# A minibinder against an ACT domain-containing protein

The target, an ACT domain-containing protein from Eubacteriales (possibly a single domain of it): MEYLLARSDRQLGICLRMLYDEGYKNLVVESEINAKNRMEFHVKVRADEATMAKLNERYQTLIS

The starting design, a 94-residue minibinder: MRRRRRLRLRFDIPIKNPFDVIAAQLKIYLATLDAFFEFIEEEAEEAIRRGEGTPEIRRQLRKALREYRRMRRRTEKKLEEVEEEEEEEERRRA

A model of the two together, with the target as the first chain:
């Protein structure tokens, strides 16, 4: 997976904080307006696919 | 087609401390909010130039702009507070 997905300001904050707590110092966020006219945030870090999957599992738990 | 005109913004974010996390969140949200309402305003003005439901579109636009201004002001105030807290913390360590 290439990024973690946030669909709200709340989710974005949780995602950024989790990545900071995991030790990531440089993040890339791409924001866009999707086909339903809603804000989406794609959060990227330099990590391999396996690490991204683990980060996403933790992230999904935090926003659930 | 309007779907092909979607805006996409990119932010490269160095995070050195917890204040940076909150500030980045708020700055990204502000920039995205501004781009979204610029897009909506442009779409509404095009519809008005075509004469499509002009009074209703203007009413909806005014309502959306009031909501946008409120959300923007609230977010800006939070960002100012975060930046002031960071500056105060830096002075305590100096």
């Amino acid at each position: 997976m290439e990024y973690l997905l946030a669909r709200s300001d709340r989710q974005l904050g949780i995602c950024l904080r989790m990545l900071y707590d995991e030790g990531y110092k440089n993040l890339v966020v791409e924001s866009e307006i999707n086909a339903k006219n809603r804000m989406e945030f794609h959060v990227k870090v330099r990590a391999d696919e396996a690490t991204m999957a683990k980060l996403n599992e933790r992230y999904q738990t935090l926003i659930s | 087609m309007r779907r092909r005109r979607r805006l996409r913004l990119r932010f490269d974010i160095p995070i050195k401390n917890p204040f940076d996390v909150i500030a980045a969140q708020l700055k990204i949200y502000l920039a995205t909010l501004d781009a979204f309402f610029e897009f909506i305003e442009e779409e509404a003005e095009e519809a008005i130039r075509r004469g499509e439901g002009t009074p209703e579109i203007r009413r909806q636009l005014r309502k959306a702009l009031r909501e946008y201004r409120r959300m923007r002001r609230r977010t800006e105030k939070k960002l100012e507070e975060v930046e002031e807290e960071e500056e105060e913390e830096e002075r305590r360590r100096a």

The site had two adjoining parts. One was a target strand running from Asn26 to Ile33, with which the binder's strand paired backbone to backbone. The other was a largely hydrophobic surface between the target helix carrying Asp9, Leu12, Leu16 and Tyr20 and the target's strand residues Val29, Met39 and Phe41. A binder helix lay across this surface, and the loop leading into it passed the target's Tyr20 and Lys25.

All structures and binding outcomes described here were computed, not measured. Each mutant was made from the template, meaning the best design up to that point, and compared with it.

## The binder helix and the loop before it

Y29H replaced a binder helix tyrosine that rested against the target's Asp9 and Met39. The mutant ranked worse. His29 still reached Asp9 but no longer Met39, suggesting that the smaller, more polar ring covered the methionine poorly.

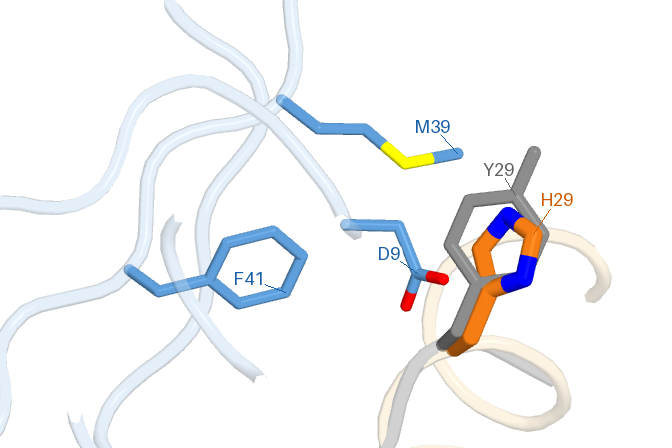
Y29H beside target Asp9, Met39 and Phe41, with the old side chain in gray, the new one in orange and target residues in blue. In every panel, a dashed line is a polar contact in that particular model; a bond that most other predictions lack is treated as absent in the text.

I15L/Q25M changed both loop and helix. Ile15 had touched the target's Tyr20 and Leu27 and made a backbone hydrogen bond with its Lys25, while Gln25 lay against target Asp9 and Gly13, hydrogen-bonding to the aspartate's side chain and backbone. The calculation disfavored the pair. Leu15 kept the old contacts and added packing against Lys25. The binder's new Met25 reached target Leu12 but gave up the bonds to Asp9, and binder Ile13 lost touch with target Val29. Either loss could have mattered in this template, and the two swaps could not be separated.

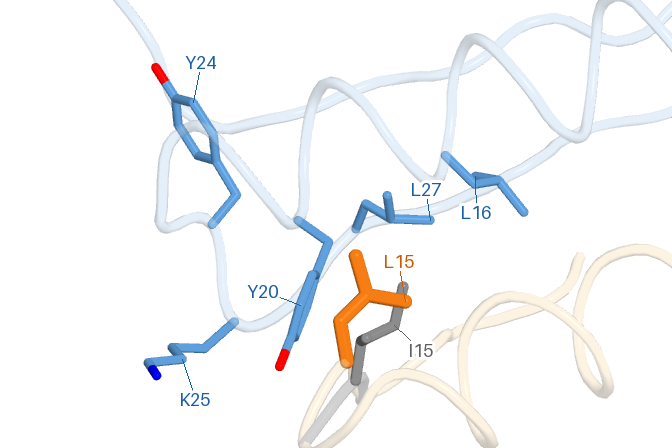
I15L among target Leu16, Tyr20, Tyr24, Lys25 and Leu27.

## From the strand to the start of the helix

In L9Y/I15E/N17H/F36L, the outgoing Leu9 had paired with the backbone of target Ser31, and Ile15 had met target Tyr20, Lys25 and Leu27. Asn17 had only grazed Tyr20, and Phe36 had covered target Ile33, Asn37 and Met39. This mutant ranked far worse. Tyr9 lost the backbone pairing, and Glu15 traded its hydrophobic contacts and backbone bond for a salt bridge to Lys25. Binder Arg10 also let go of target Glu30, although Arg6 gained a salt bridge to target Glu32. His17 and Leu36 touched what their predecessors had, so a loosened strand and loop seemed the likelier cause.

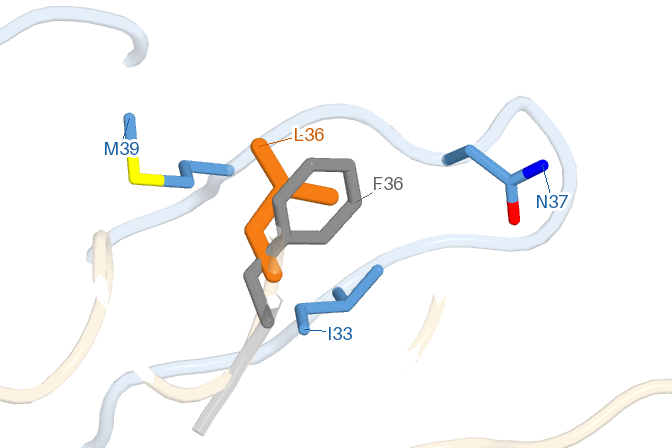
F36L next to target Ile33, Asn37 and Met39.

F11I/N17A replaced Phe11, which met target Val29 through both backbone and side chain, and Asn17, at the fringe of target Tyr20. The result was computed to be strongly unfavorable. Ile11 held the backbone bond but lost the side-chain contact, while Ala17 remained as peripheral as the asparagine. That cast suspicion on position 11 without proving it responsible.

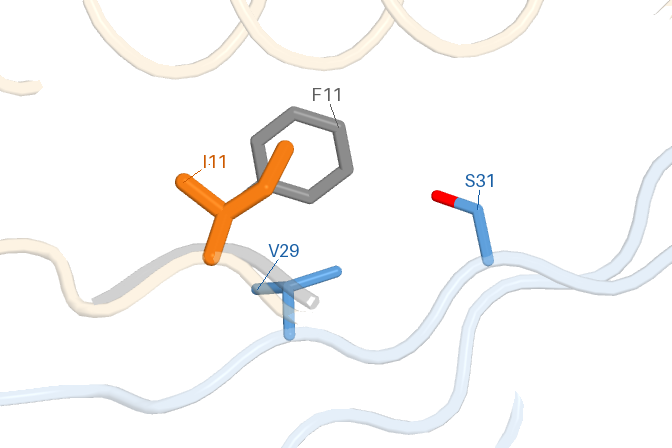
F11I with target Val29 and Ser31.

V21P fell near the start of the binder helix, where the valine touched the target's Leu16, Arg17 and Tyr20. It was predicted to improve binding, and the mutant became the template. Pro21 kept Leu16 and Tyr20 but not Arg17. Elsewhere, binder Ile15 settled against target Lys25, and Ile13 left target Val29. These contacts did not explain the gain. Proline is often comfortable in a helix's first turn, so it may have stiffened the junction with the loop while still offering a nonpolar surface.

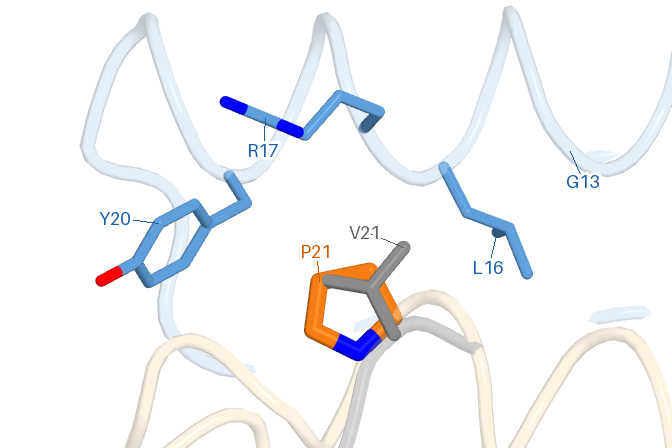
V21P facing target Gly13, Leu16, Arg17 and Tyr20.

## Along the paired strands

R8T/L9T/N17V/Y29N replaced Arg8, which in this template formed salt bridges with target Glu30 and Glu32, and Leu9, the backbone partner of target Ser31. It also changed Asn17, near target Tyr20, and Tyr29, against target Asp9 and Met39. The calculation strongly disfavored the mutant and could not place it reliably on the target, so no new contacts could be read. Removing a charge and shrinking hydrophobic side chains together may have left too little to hold it.

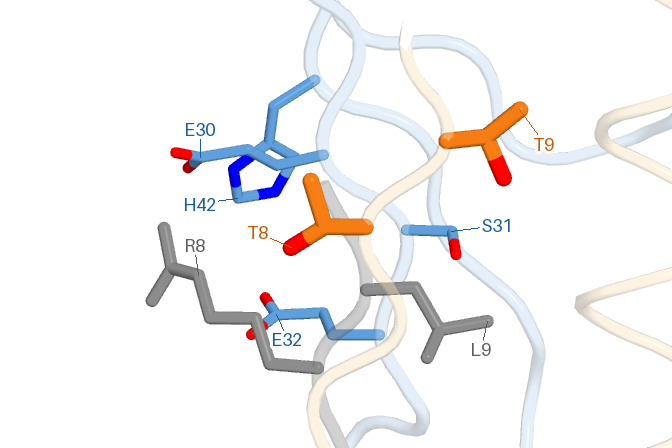
R8T and L9T near target Glu30, Ser31, Glu32 and His42, with the mutant laid onto the earlier design's pose.

R8M/R10N exchanged two strand arginines. Arg8 had paired with the target's Glu30 and Glu32, and Arg10 had lain across its Val28 and Glu30, forming a salt bridge to the latter. Binding was predicted to be impaired. Met8 merely brushed the target strand, and Asn10 managed a hydrogen bond to Glu30 but no longer covered Val28. Long, positive side chains probably suited this acidic face better than neutral ones.

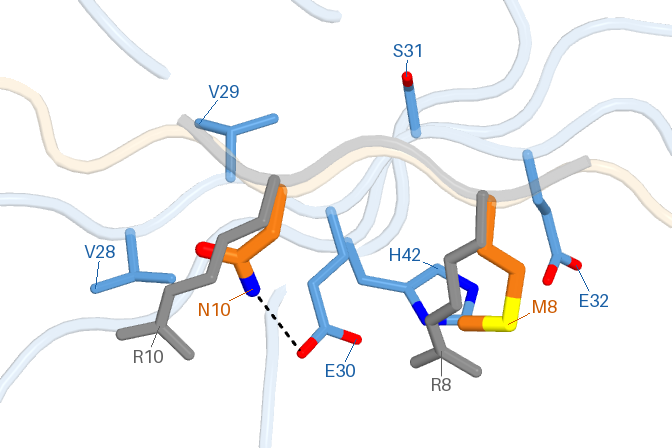
R10N and R8M opposite target Val28 through Glu32 and His42.

L9F/I15T/Q25E/F36Y spanned the interface. Leu9 had paired with target Ser31, and Ile15 had nestled among target Tyr20, Lys25 and Leu27. Gln25 had bonded to target Asp9 beside Leu12 and Gly13, and Phe36 had met target Ile33, Asn37 and Met39. The mutant ranked far worse, and its placement was too uncertain to interpret. A glutamate facing Asp9 would be expected to repel it, and threonine would offer less hydrophobic surface in the loop, but no single swap could be blamed.

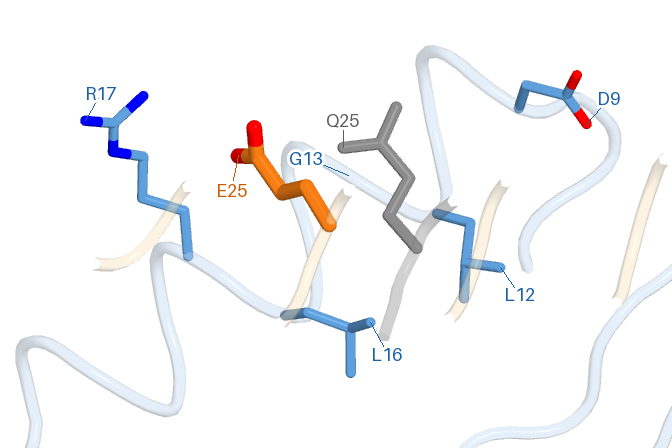
Q25E beside target Asp9, Leu12, Gly13, Leu16 and Arg17.

F11I was then made alone, again replacing the ring that lay against target Val29. By itself it was computed to be strongly unfavorable. Ile11 retained its backbone bond to Val29 without the side-chain contact, and farther along the strand binder Leu7 lost its backbone bond to target Ile33. The phenylalanine probably filled space that helped seat the strand. This swap could account for the earlier F11I/N17A result with no contribution from position 17.

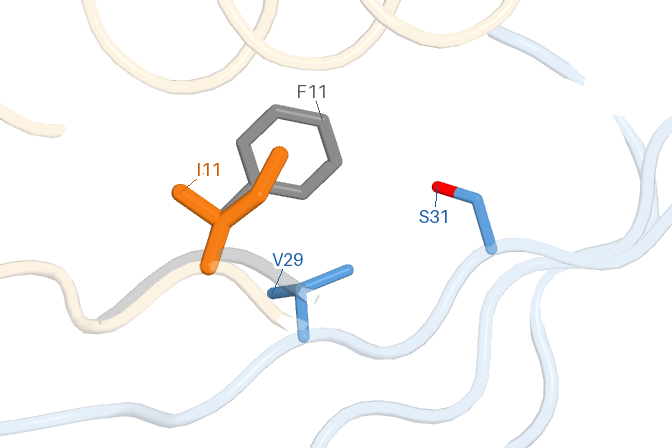
F11I on its own, with target Val29 and Ser31.

L9H/R10I/D12I/I15W altered the strand and loop. Leu9 had bonded to target Ser31, Arg10 had engaged target Val28 and Glu30, Asp12 had skimmed target Leu27 and Val28, and Ile15 had met target Tyr20, Lys25 and Leu27. A large impairment of binding was predicted. None of the new strand residues held a consistent contact, and Trp15 only grazed Leu27. Binder Leu7, Arg8 and Ile13 lost interactions as well, which looked like a general failure of the strand pairing.

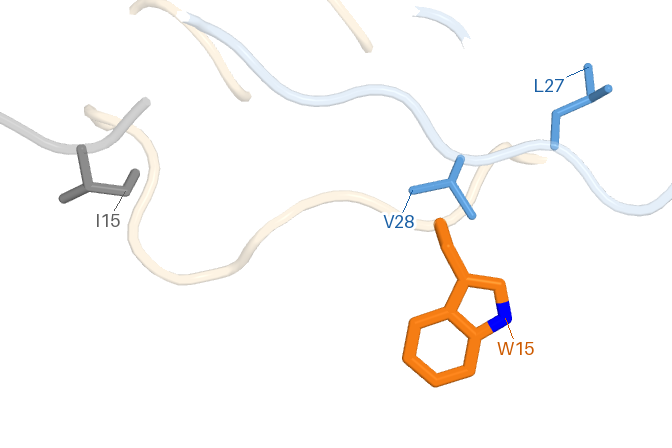
I15W near target Leu27 and Val28, with the old binder laid onto the new pose.

L9N/T32V replaced Leu9, opposite target Ser31, and the helix residue Thr32, which hydrogen-bonded to that same serine while touching it and target Met39 and Phe41. The pair ranked far worse. Asn9 kept the backbone pairing and even added a bond to Ser31, but Val32, lacking a hydroxyl, lost the serine entirely. Binder Tyr29 and Leu33 came away from Met39, and Leu7 lost its bond to target Ile33, though Ile13 regained target Val29. The missing hydroxyl or the polar residue at position 9 could each have unsettled the helix against the strand.

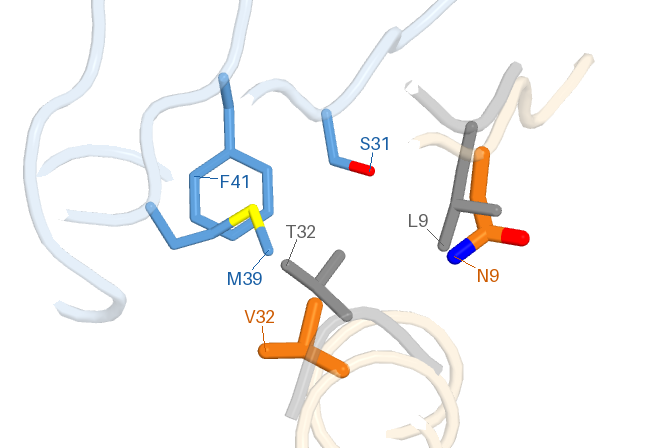
T32V and L9N around target Ser31, Met39 and Phe41.

## The flanks of the interface

L7V/F36L trimmed two residues around the target's Ile33. Leu7 had touched it and paired with its backbone, and Phe36 had covered it along with target Asn37 and Met39. The calculation favored this mutant, and it became the template. Val7 preserved both interactions, while Leu36 kept Ile33 and Asn37 but not Met39. With no contact gained, the reason was unclear, although valine's preference for strands and leucine's for helices may have helped. F36L was evidently tolerable here, despite its presence in an earlier poor mutant.

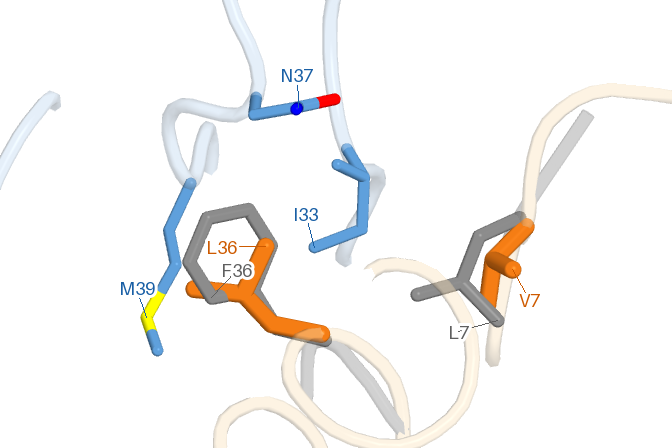
F36L and L7V by target Ile33, Asn37 and Met39.

I15L was next made alone, where the isoleucine contacted target Tyr20, Lys25 and Leu27. The ranking was essentially unchanged, and the template kept Ile15. Leu15 held the backbone bond to Lys25 and extended to target Leu19 and Tyr24, while binder Pro21 reached target Arg17. The wider contact brought no computed benefit, perhaps because isoleucine already covered what mattered.

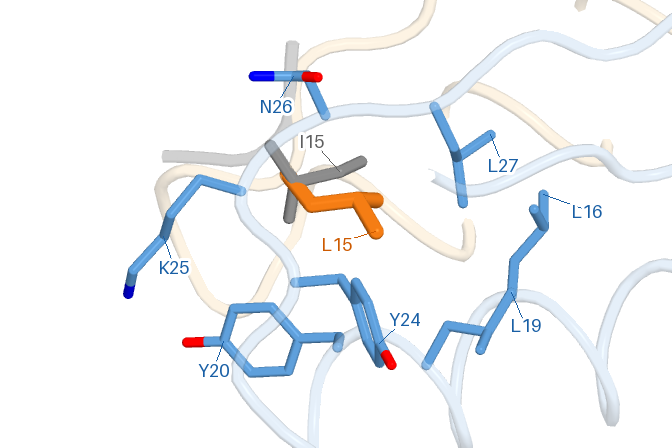
I15L surrounded by target Leu16, Leu19, Tyr20 and Tyr24 through Leu27.

I13V/Q25M/F39H/E43Q replaced Ile13, which touched and paired with target Leu27, and Gln25, which bonded to target Asp9 beside Leu12 and Gly13. Farther down the binder helix, Phe39 had rested on target Asn37 and Glu43 had just reached it. The mutant ranked better and was carried forward as the template. Val13 kept Leu27 and added target Val29, and Met25 retained the glutamine's neighbors without its hydrogen bonds. His39 made only glancing contact, but Gln43 hydrogen-bonded to Asn37. Binder Ile15 gained target Leu19 and Tyr24, and Pro21 gained target Arg17, while Arg10 lost its salt bridge to target Glu30.

Closer packing around the loop and the new bond to Asn37 were plausible contributors, but no swap could be credited individually. Q25M had now appeared in both a worse and a better mutant, so the bonds to Asp9 were dispensable in at least this setting.

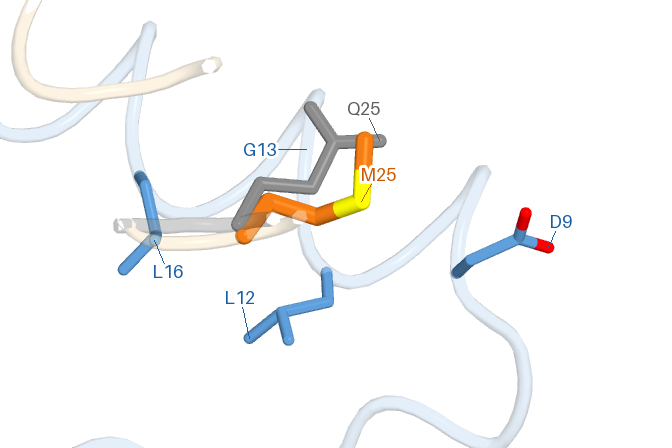
Q25M against target Asp9, Leu12, Gly13 and Leu16.

## The loop beside target Tyr20

I15F put a ring where the isoleucine now touched target Leu19, Tyr20, Tyr24, Lys25 and Leu27. It was computed to be about neutral and was not kept. Phe15 retained the backbone bond and gained target Leu16 in place of Tyr24. Binder Arg10 recovered its salt bridge, while Val13 lost target Val29. The patch apparently had room for a ring, with gains and losses roughly balancing.

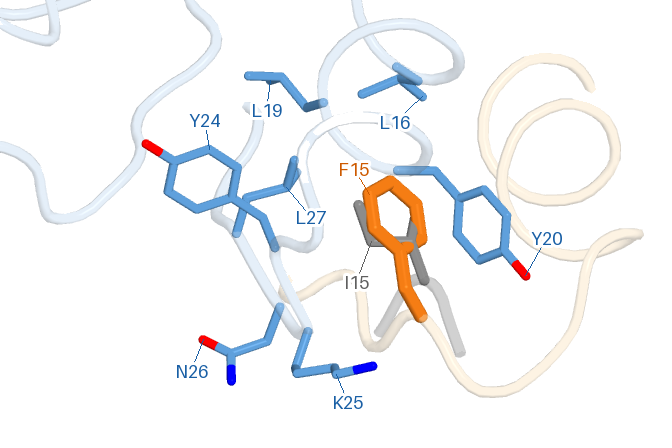
I15F among target Leu16, Leu19, Tyr20 and Tyr24 through Leu27.

I15L was also made in this template, replacing the isoleucine between target Leu19, Tyr20, Tyr24, Lys25 and Leu27. The calculation showed no clear preference, so Ile15 stayed. Leucine reproduced the same contacts and backbone bond, consistent with a patch that accepted several hydrophobic shapes.

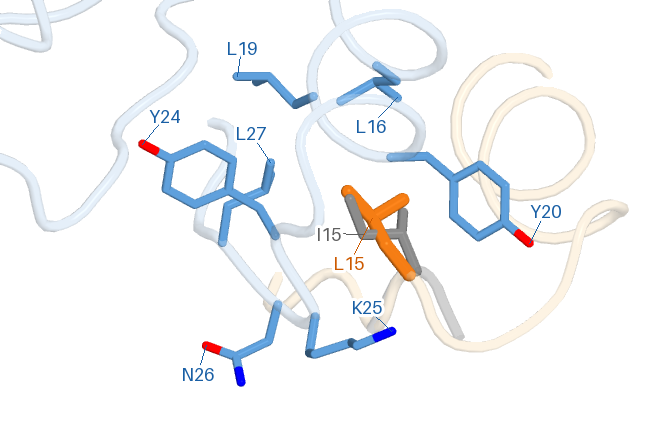
I15L in the updated template, with target Leu16, Leu19, Tyr20 and Tyr24 through Leu27.

## What the target wants from a binder

The best design combined L7V/I13V/V21P/Q25M/F36L/F39H/E43Q. It ranked far better than the start, and its interface was predicted with confidence.

Its sequence: MRRRRRVRLRFDVPIKNPFDPIAAMLKIYLATLDALFEHIEEQAEEAIRRGEGTPEIRRQLRKALREYRRMRRRTEKKLEEVEEEEEEEERRRA

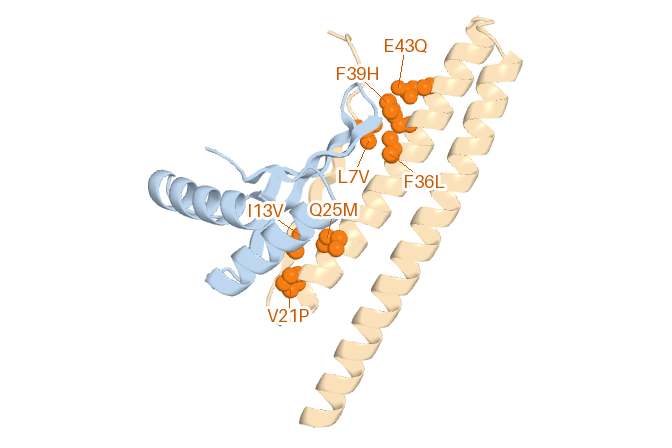
The whole final complex, with the target in pale blue, the binder in pale orange and side chains that differ from the start as orange spheres.

The predictions favored an unbroken strand pairing, with binder positions 7, 9, 11 and 13 bonded to the backbone of target Ile33, Ser31, Val29 and Leu27. Valine served at 7 and 13. Phenylalanine was strongly preferred to isoleucine at 11, although its side-chain contact with Val29 was not evident in the final model. Leucine was the safest choice at 9, where every replacement came in a far worse mutant, though never alone. Arginines at 8 and 10 suited the target's Glu30 and Glu32.

Loop position 15 accepted isoleucine, leucine or phenylalanine about equally, whereas glutamate, threonine and tryptophan appeared only in disfavored combinations. In the binder helix, the calculation favored proline at 21 and tyrosine over histidine at 29. The best design also covered the target's hydrophobic surface with Met25, Ile28, Leu33 and Leu36, and placed Thr32 and Gln43 to hydrogen-bond with target Ser31 and Asn37. The predictions argued against disturbing the strand pairing, neutralizing both arginines or uncovering target Met39 at position 29, and, less certainly, against placing an acid opposite target Asp9 or removing the hydroxyl of binder Thr32.